Scientist: The target is geranylgeranyl reductase from Prochlorococcus.

Target sequence: MIEFDVVIIGGGLSGSSTALNLSKKGYSVLIIDKEKLQDYKPCAGGMASSMQRFLPLDIKDSIESKIKNVEFRWKATDNVTADLTGESPFWIIKREKLDQLLLDESLSNGAQIMRPLFIEKIIKENDKWEITCNNKIKYKSKFLVVADGSQSKWASYFNLGPKKPKFANTISLRLKGLGDIPKDAVRFEFGFIKYGFAWAFPLRESLNIGLGTFINNGLVENQAINKQVIRSFGFDDFTYKTTSKKLRIWNGFHSINGDQVLAVGDAASLCDPFLAEGIRPSLISSFYAAEYIDQCLAGKVDDLNLYTKKINNIWGKSMAWGKRIAQVFYRFPRTGYQLGVKRKTAPKRIAQILSGEMSYEDIAKRVIRRLLTKSGT

Starting minibinder: FGEEVDEVFPRFARQLYDVEQARERRLRAGEDPARVEAESLAIEERHLRGALRRLAAAFRKKAAQ

Computed backbone of the complex, before any changes:
């Protein structure tokens, strides 16, 4: 029986980030992942540069583009743009590079990984977790981190997050070249996809393209719509392959910890329900998971309840506003574009959300304060 | 607190639904699409302003307690 301080289920972004944060603190960490690391990640890769503060290493080698402008369109017309403020406010990272960088740094700090390895059973015995895998080896740990992504079985098993998770459905692809997308811009396309939007995020020599829907049974792949979207980004002659992914979106205030166990990232249902961002909450939750596990292992606190409270406060409150906005916007996207996106100040506010300068909560408080001090505005 | 705030958004959505239904009926009846669109947006903008005022009132009431 092999013993660790922490076992992490899943070796994606949130799992490897949690492992790095814990191994840099000197704890023994095992990552168990049922899948091999893949050469392609179905992720736009957008990341506010301020998220570097949640990572204990420089990620510059994973940065493909630095973004200064955001474009919005309705059915390839009705263009709206905003400049991002600051020196390097928003990055497009290549997830394959970032995930590998985090994992390699974790291993160099003494973390271990078993991949591929399937977990058959988890029980608690004598105040520790006993994890039985398909190699018939039993692993033991004081703490367990659920980082197994949007399709998490273990989040449900441990009653972490909403009892009935909610999903946005996405289709992702990568094309060689940038089409008509400037190297320093991202584009959001509305009106082609019912209850959602499409995006184009530039890498160095290719374009991450995605389509997402936030309401109902989700996006059924439609080749005609896919081709319209790809053409709207300036491609005339192309072949493509799609990858489908469900995003486990934020759906209310729920506990994301139990006794000696917590969830991070997509497994914790932390994905932004309006903009579909998963990188930011994965990095934030991984950082604080390590902080509160450390406090428990150091004998400073007796349980993980402060982790849920912290994430609800710094992320959940903002996501509650994002959910309110999404519930209206995606049901009435024409109205949302005409009266929301095209409002004189809204493109700047959306750019500020993307860069991390403001949260949805900050914007809501600003709007409310303005209405309370001036009647009719 | 969240109760009053959380009622604003569903009410606004119901108002927008009614506008959408009226818009569809006017288009089926053969009214000018540009006129239908402009008038529908004007009504939707009035509903948006009302929703924002109700949101501010909810926060004013909480601050008084």
């Amino acid at each position: 029986m092999i013993e660790f301080d922490v076992v992490i289920i899943g070796g994606g972004l949130s799992g490897s980030s949690t492992a790095l944060n814990l191994s840099k603190k000197g704890y023994s960490v095992l990552i168990i992942d049922k899948e091999k690391l893949q050469d392609y990640k179905p992720c736009a890769g957008g990341m506010a540069s301020s998220m570097q503060r949640f990572l204990p290493l420089d990620i510059k080698d994973s940065i493909e583009s630095k973004i200064k402008n955001v474009e919005f369109r309705w059915k390839a017309t009705d263009n709206v743009t905003a400049d991002l403020t600051g020196e390097s406010p928003f990055w497009i990272i290549k997830r394959e590079k970032l995930d590998q960088l985090l994992l390699d740094e974790s291993l160099s700090n003494g973390a271990q990984i078993m991949r591929p390895l399937f977990i058959e059973k988890i029980i608690k015995e004598n105040d520790k977790w006993e994890i039985t895998c398909n190699n018939k080896i039993k692993y033991k740990s004081k703490f367990l981190v659920v980082a197994d992504g949007s399709q998490s079985k273990w989040a449900s098993y441990f009653n972490l997050g909403p009892k009935k998770p909610k999903f946005a459905n996405t289709i992702s692809l990568r094309l060689k070249g940038l089409g008509d997308i400037p190297k320093d811009a991202v584009r959001f396309e509305f009106g082609f996809i019912k209850y959602g939007f499409a995006w184009a995020f530039p890498l160095r020599e290719s374009l991450n393209i995605g389509l997402g829907t936030f309401i109902n049974n989700g996006l059924v792949e439609n080749q005609a719509i896919n081709k319209q979207v790809i053409r709207s980004f300036g491609f005339d002659d192309f072949t493509y392959k799609t990858t489908s992914k469900k995003l486990r979106i934020w759906n209310g205030f729920h506990s994301i910890n139990g006794d000696q166990v917590l969830a991070v990232g997509d497994a914790a249902s932390l994905c932004d329900p309006f903009l579909a961002e998963g990188i930011r909450p994965s990095l934030i939750s991984s950082f604080y998971a390590a902080e509160y596990i450390d406090q428990c292992l150091a004998g400073k606190v007796d349980d993980l309840n402060l982790y849920t409270k912290k994430i609800n406060n710094i992320w959940g409150k903002s996501m509650a506003w994002g959910k309110r906005i999404a519930q209206v916007f995606y049901r009435f996207p024409r109205t949302g574009y005409q009266l929301g996106v095209k409002r004189k100040t809204a493109p700047k506010r959306i750019a500020q959300i993307l860069s991390g300068e403001m949260s949805y909560e900050d914007i809501a408080k600003r709007v409310i304060r303005r209405l309370l001090t001036k009647s009719g505005t | 607190f969240g109760e009053e705030v959380d009622e604003v958004f569903p009410r606004f959505a119901r108002q927008l639904y009614d506008v959408e239904q009226a818009r569809e009926r006017r288009l089926r009846a053969g009214e000018d699409p540009a006129r239908v669109e402009a008038e529908s947006l004007a009504i939707e903008e009035r509903h948006l302003r009302g929703a924002l005022r109700r949101l501010a009132a909810a926060f004013r009431k909480k601050a008084a307690q």

Colleague: All structures and binding effects here are computed, not measured.

Scientist: Gly2→Glu + Ala13→Ile + Arg60→Phe in the binder would impair recognition of the target. True?

Colleague: Not true; predicted recognition improves, making this the running best. Glu2 forms a salt bridge with target Arg324, where glycine had no lasting contact. Ala13 only grazed target Val328 and Phe332, whereas the larger Ile13 rests against both and Gln327. Phe60 loses arginine's contact with target Leu372, and binder Leu16 and Ala56 let go of target Thr335 and Leu371, respectively. The first helix's gains probably outweigh these losses, though no single replacement can take credit.

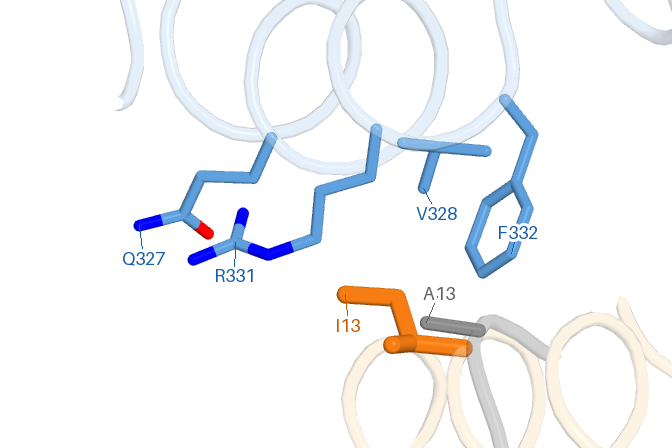
Ala13→Ile, with the old side chain gray, the new one orange, and target Gln327, Val328, Arg331 and Phe332 blue. Here and below, any dashes link polar atoms that lie close in one sampled model; some don't hold up in repeat predictions, and the text doesn't count them.

Scientist: Judge Val5→Ile + Gln15→Glu + Leu48→Ile + Phe60→Arg: does binding drop?

Colleague: No, predicted binding climbs, and all four carry forward. On the second helix, Ile48 settles against target Leu339, where leucine only brushed target Arg343, and the restored Arg60 regains target Leu372. Ile5 keeps valine's contacts with target Trp321 and Arg324, Glu15 stays off the interface, and Glu2 picks up target Phe253. Better packing against the target's leucines may explain the gain.

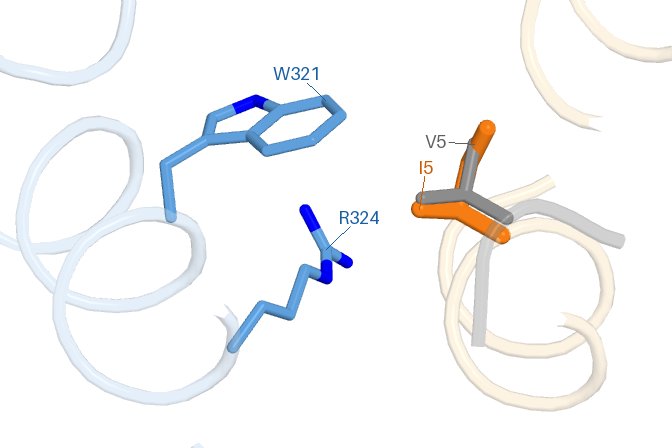
Val5→Ile beside target Trp321 and Arg324.

Scientist: Is Pro10→His + Phe12→Leu + Asp18→Pro an improvement or a regression over the running best?

Colleague: A predicted improvement, so it becomes the running best. Leu12 touches target Val328 as phenylalanine did, and positions 10 and 18 have no steady contact before or after. Elsewhere, binder Phe9 picks up target Trp321 and Glu20 bridges to target Arg334, while contacts with target Phe253, Arg343 and Val367 fade. The replaced residues' own contacts don't explain the result; moving a proline may subtly reshape the first helix.

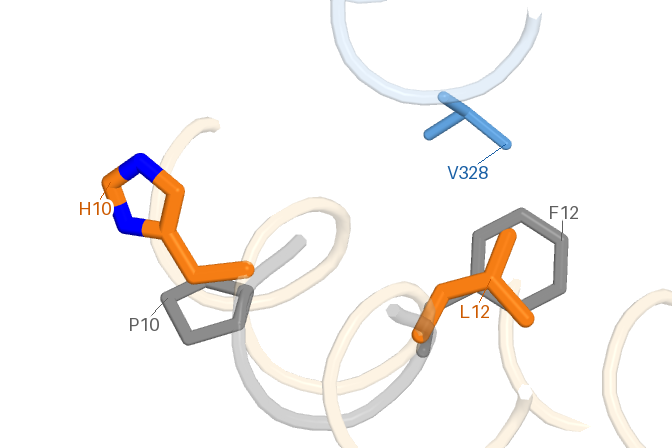
Phe12→Leu and Pro10→His, with target Val328.

Scientist: Before I order Glu2→Leu + Ile13→Phe + Glu45→Tyr, does it hurt binding?

Colleague: Yes, predicted binding suffers, so the running best stands. Phe13 keeps target Arg331 and Phe332 but loses Gln327 and Val328, suggesting that a flat ring fits there less well than branched isoleucine. Leu2 cannot form the salt bridge to target Arg324, and Tyr45, like the glutamate, only skims the surface.

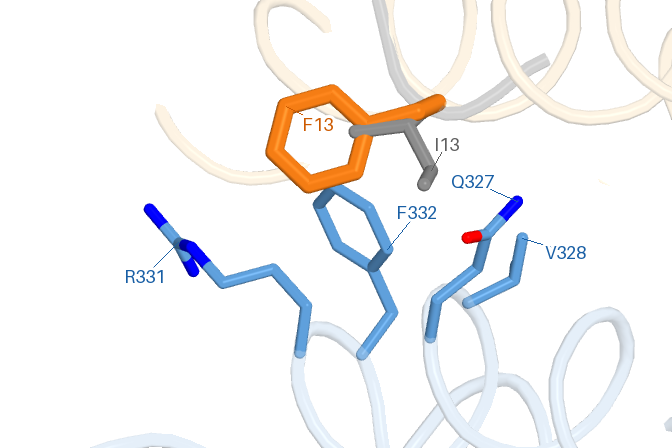
Ile13→Phe among target Gln327, Val328, Arg331 and Phe332.

Scientist: Does Glu2→Gln + Asp6→Tyr + Phe9→Glu + Glu44→Tyr improve affinity?

Colleague: No, predicted affinity drops sharply, and none is kept. Phe9 lay against target Trp321, Arg324 and Val328; Glu9 reaches only Gln327. Tyr6 loses the salt bridge to target Arg324, and Gln2 reduces another to a hydrogen bond. Tyr44 still touches target Thr335 but gives up the hydrogen bond to it and the bridge to target Arg334. Losing aromatic packing and charge pairing together is the likely cost.

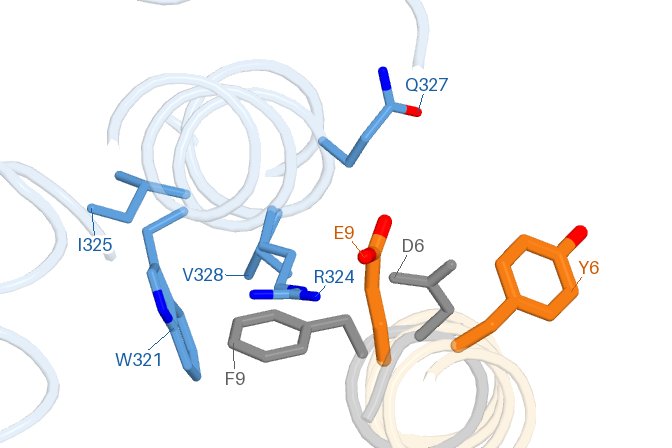
Phe9→Glu and Asp6→Tyr near target Trp321, Arg324, Gln327 and Val328.

Scientist: Tyr17→Leu + Leu41→Trp + Ala56→Ile + Arg60→Ile would impair recognition. True?

Colleague: True, modelled recognition is badly impaired, and the set is discarded. All four positions keep their partners, while Trp41 adds target Thr335 and Ile56 adds target Leu371. However, binder Ile13 loses target Arg331, and Glu20 loses its bridge to target Arg334. Added bulk may shift the binder, but the contacts don't readily explain so large a fall.

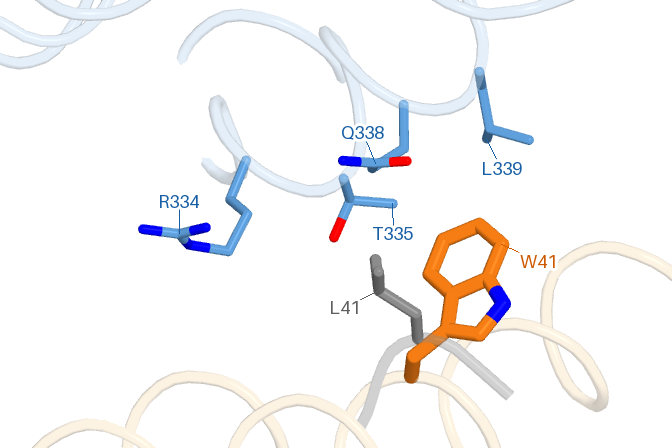
Leu41→Trp beside target Arg334, Thr335, Gln338 and Leu339.

Scientist: Judge Phe9→Arg + Glu20→Asp + Leu41→Phe: does binding drop?

Colleague: Yes, it is predicted to drop steeply, so the running best stays. Arg9 retains target Arg324 and Val328 but trades Trp321 for Gln327, which binder Ile13 loses. It also puts a positive charge beside a target arginine, probably unfavorably. The shorter Asp20 still touches target Phe332 but no longer bridges to Arg334. Phe41 meets target Gln338 and Leu339 just as leucine did.

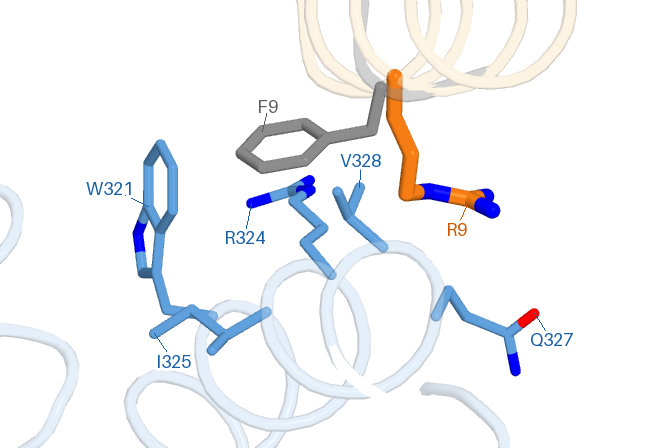
Phe9→Arg near target Trp321, Arg324, Gln327 and Val328.

Scientist: Is Glu2→Ala + Leu52→Phe + Arg60→Trp an improvement or a regression?

Colleague: Neither; it is predicted to perform on par and isn't adopted. Phe52 and Trp60 lean on target Leu371 and Leu372, respectively, like their predecessors, so the rings find no new partners. Ala2 gives up the bridge to target Arg324, suggesting that it is dispensable while binder Asp6 remains, unless the other replacements compensate.

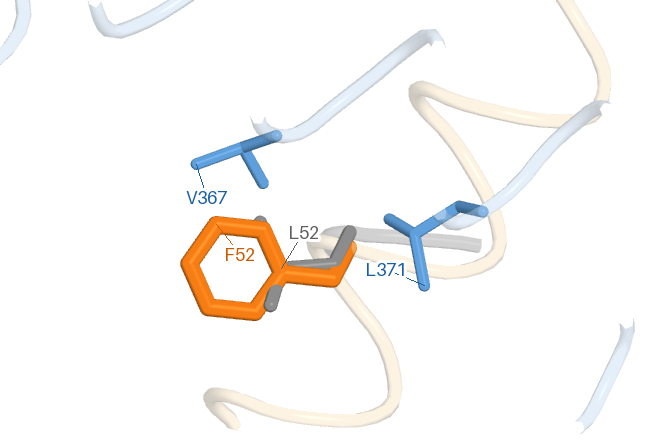
Leu52→Phe with target Val367 and Leu371.

Scientist: Before Glu24→Asp + Leu41→Glu + Ile48→Ala goes on the order sheet, does it hurt binding?

Colleague: Yes, computed binding suffers, and nothing carries forward. Leu41 and Ile48 both covered target Leu339. Charged Glu41 keeps only target Gln338, and little Ala48 makes no steady contact, so uncovering that hydrophobic side chain is a plausible cause. Binder Glu20 also loses its bridge to target Arg334, while position 24 remains off the interface.

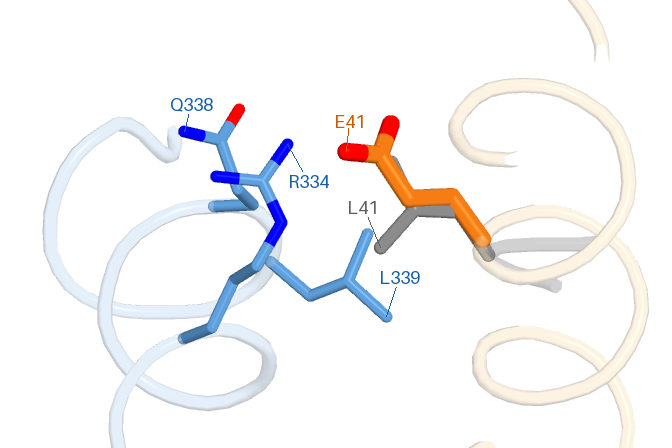
Leu41→Glu beside target Arg334, Gln338 and Leu339.

Scientist: Tell me whether Leu12→Gln + Glu20→Tyr + Glu45→Leu improves affinity.

Colleague: No, expected affinity drops, leaving the running best unchanged. Tyr20 lies against target Phe332 and Thr335 and hydrogen-bonds to both, but sacrifices the salt bridge to Arg334. Gln12 keeps contact with target Val328, now offering a polar group to a nonpolar one. Either could be costly. Position 45 hardly reaches target Leu339 with either side chain.

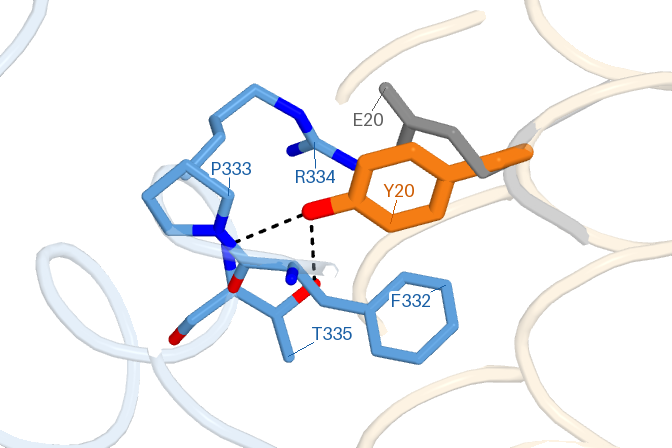
Glu20→Tyr with target Phe332, Pro333, Arg334 and Thr335.

Scientist: Glu2→Asn + Glu37→Asp + Ile48→Val would impair recognition. True?

Colleague: Not true; predicted recognition stays about steady, and the running best is retained. Asn2 hydrogen-bonds to target Arg324 in place of the salt bridge. Val48 preserves contact with target Leu339, which binder Glu45 now also meets. Asp37 loses its bridge and most of its contact with target Arg334, perhaps tolerably because binder Glu20 and Glu44 still pair with it.

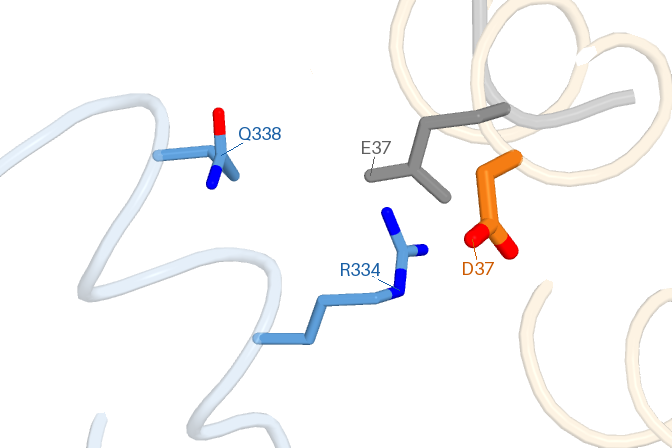
Glu37→Asp near target Arg334 and Gln338.

Scientist: Judge Asp6→Glu + Glu20→Tyr + Phe59→Leu: does binding drop?

Colleague: Yes, predicted binding drops heavily, and the set is left behind. Glu6 preserves the bridge to target Arg324. Tyr20 again exchanges its bridge to target Arg334 for hydrogen bonds and contact with Thr335. Leu59 holds target Ile368 but loses Trp321. That lost aromatic contact may be why this fares worse than the earlier Tyr20 step, though the accompanying replacements differ.

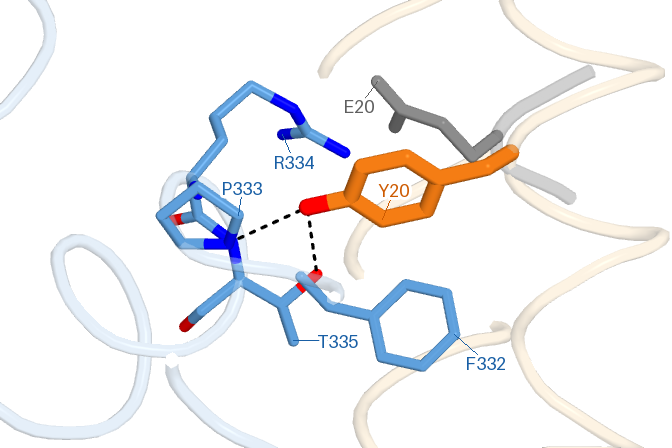
Glu20→Tyr alongside target Phe332, Pro333, Arg334 and Thr335.

Scientist: Is Leu12→Ile + Leu16→Phe + Glu37→Asp an improvement or a regression?

Colleague: Neither; computed binding is on par, so the running best remains. Ile12 keeps target Val328, and Asp37 this time holds the bridge to target Arg334, though with less packing. Phe16 extends beyond target Phe332 to Val328 and Thr335, and binder Leu41 also reaches that threonine. The wider contact brings no clear net benefit.

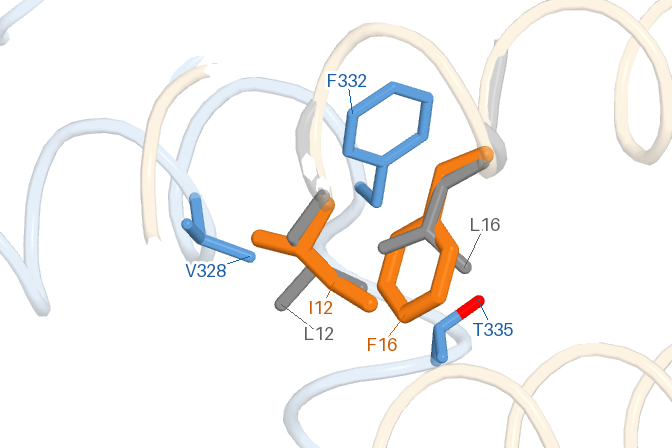
Leu16→Phe and Leu12→Ile with target Val328, Phe332 and Thr335.

Scientist: Which design is best overall?

Colleague: The one from the third step, predicted to be far better than the start, with a confidently modelled interface. It carries Gly2→Glu + Val5→Ile + Pro10→His + Phe12→Leu + Ala13→Ile + Gln15→Glu + Asp18→Pro + Leu48→Ile.

Final sequence: FEEEIDEVFHRLIRELYPVEQARERRLRAGEDPARVEAESLAIEERHIRGALRRLAAAFRKKAAQ

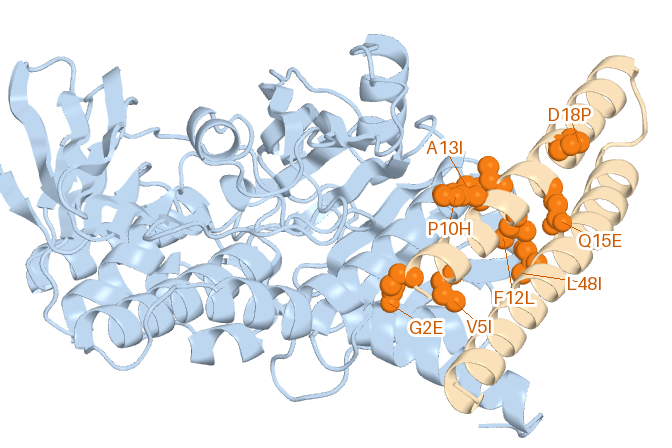
The final complex, with the target pale blue, the binder pale orange, and side chains that differ from the start as orange spheres.

Scientist: What does this target want from a binder?

Colleague: The predictions favor fitted hydrophobic packing with acids beside the target's arginines, though grouped replacements leave each position's role an inference. Binder Phe9 and Phe59 supply aromatic rings for target Trp321. Branched Ile13 suits the patch around target Val328 and Phe332, supported by nonpolar residues at binder positions 12 and 16. Leu41, with isoleucine or valine at 48, covers target Leu339. An acid at 6 pairs with target Arg324, and Glu20 and Glu44 pair with target Arg334; binder positions 2 and 37 look more forgiving.

The predictions argue against charge at 9 or 41, large rings at 13 or 41, and alanine at 48 or leucine at 59. They also favor preserving the bridge from Glu20 to target Arg334: every variant that loses it fares worse, even when it adds other contacts.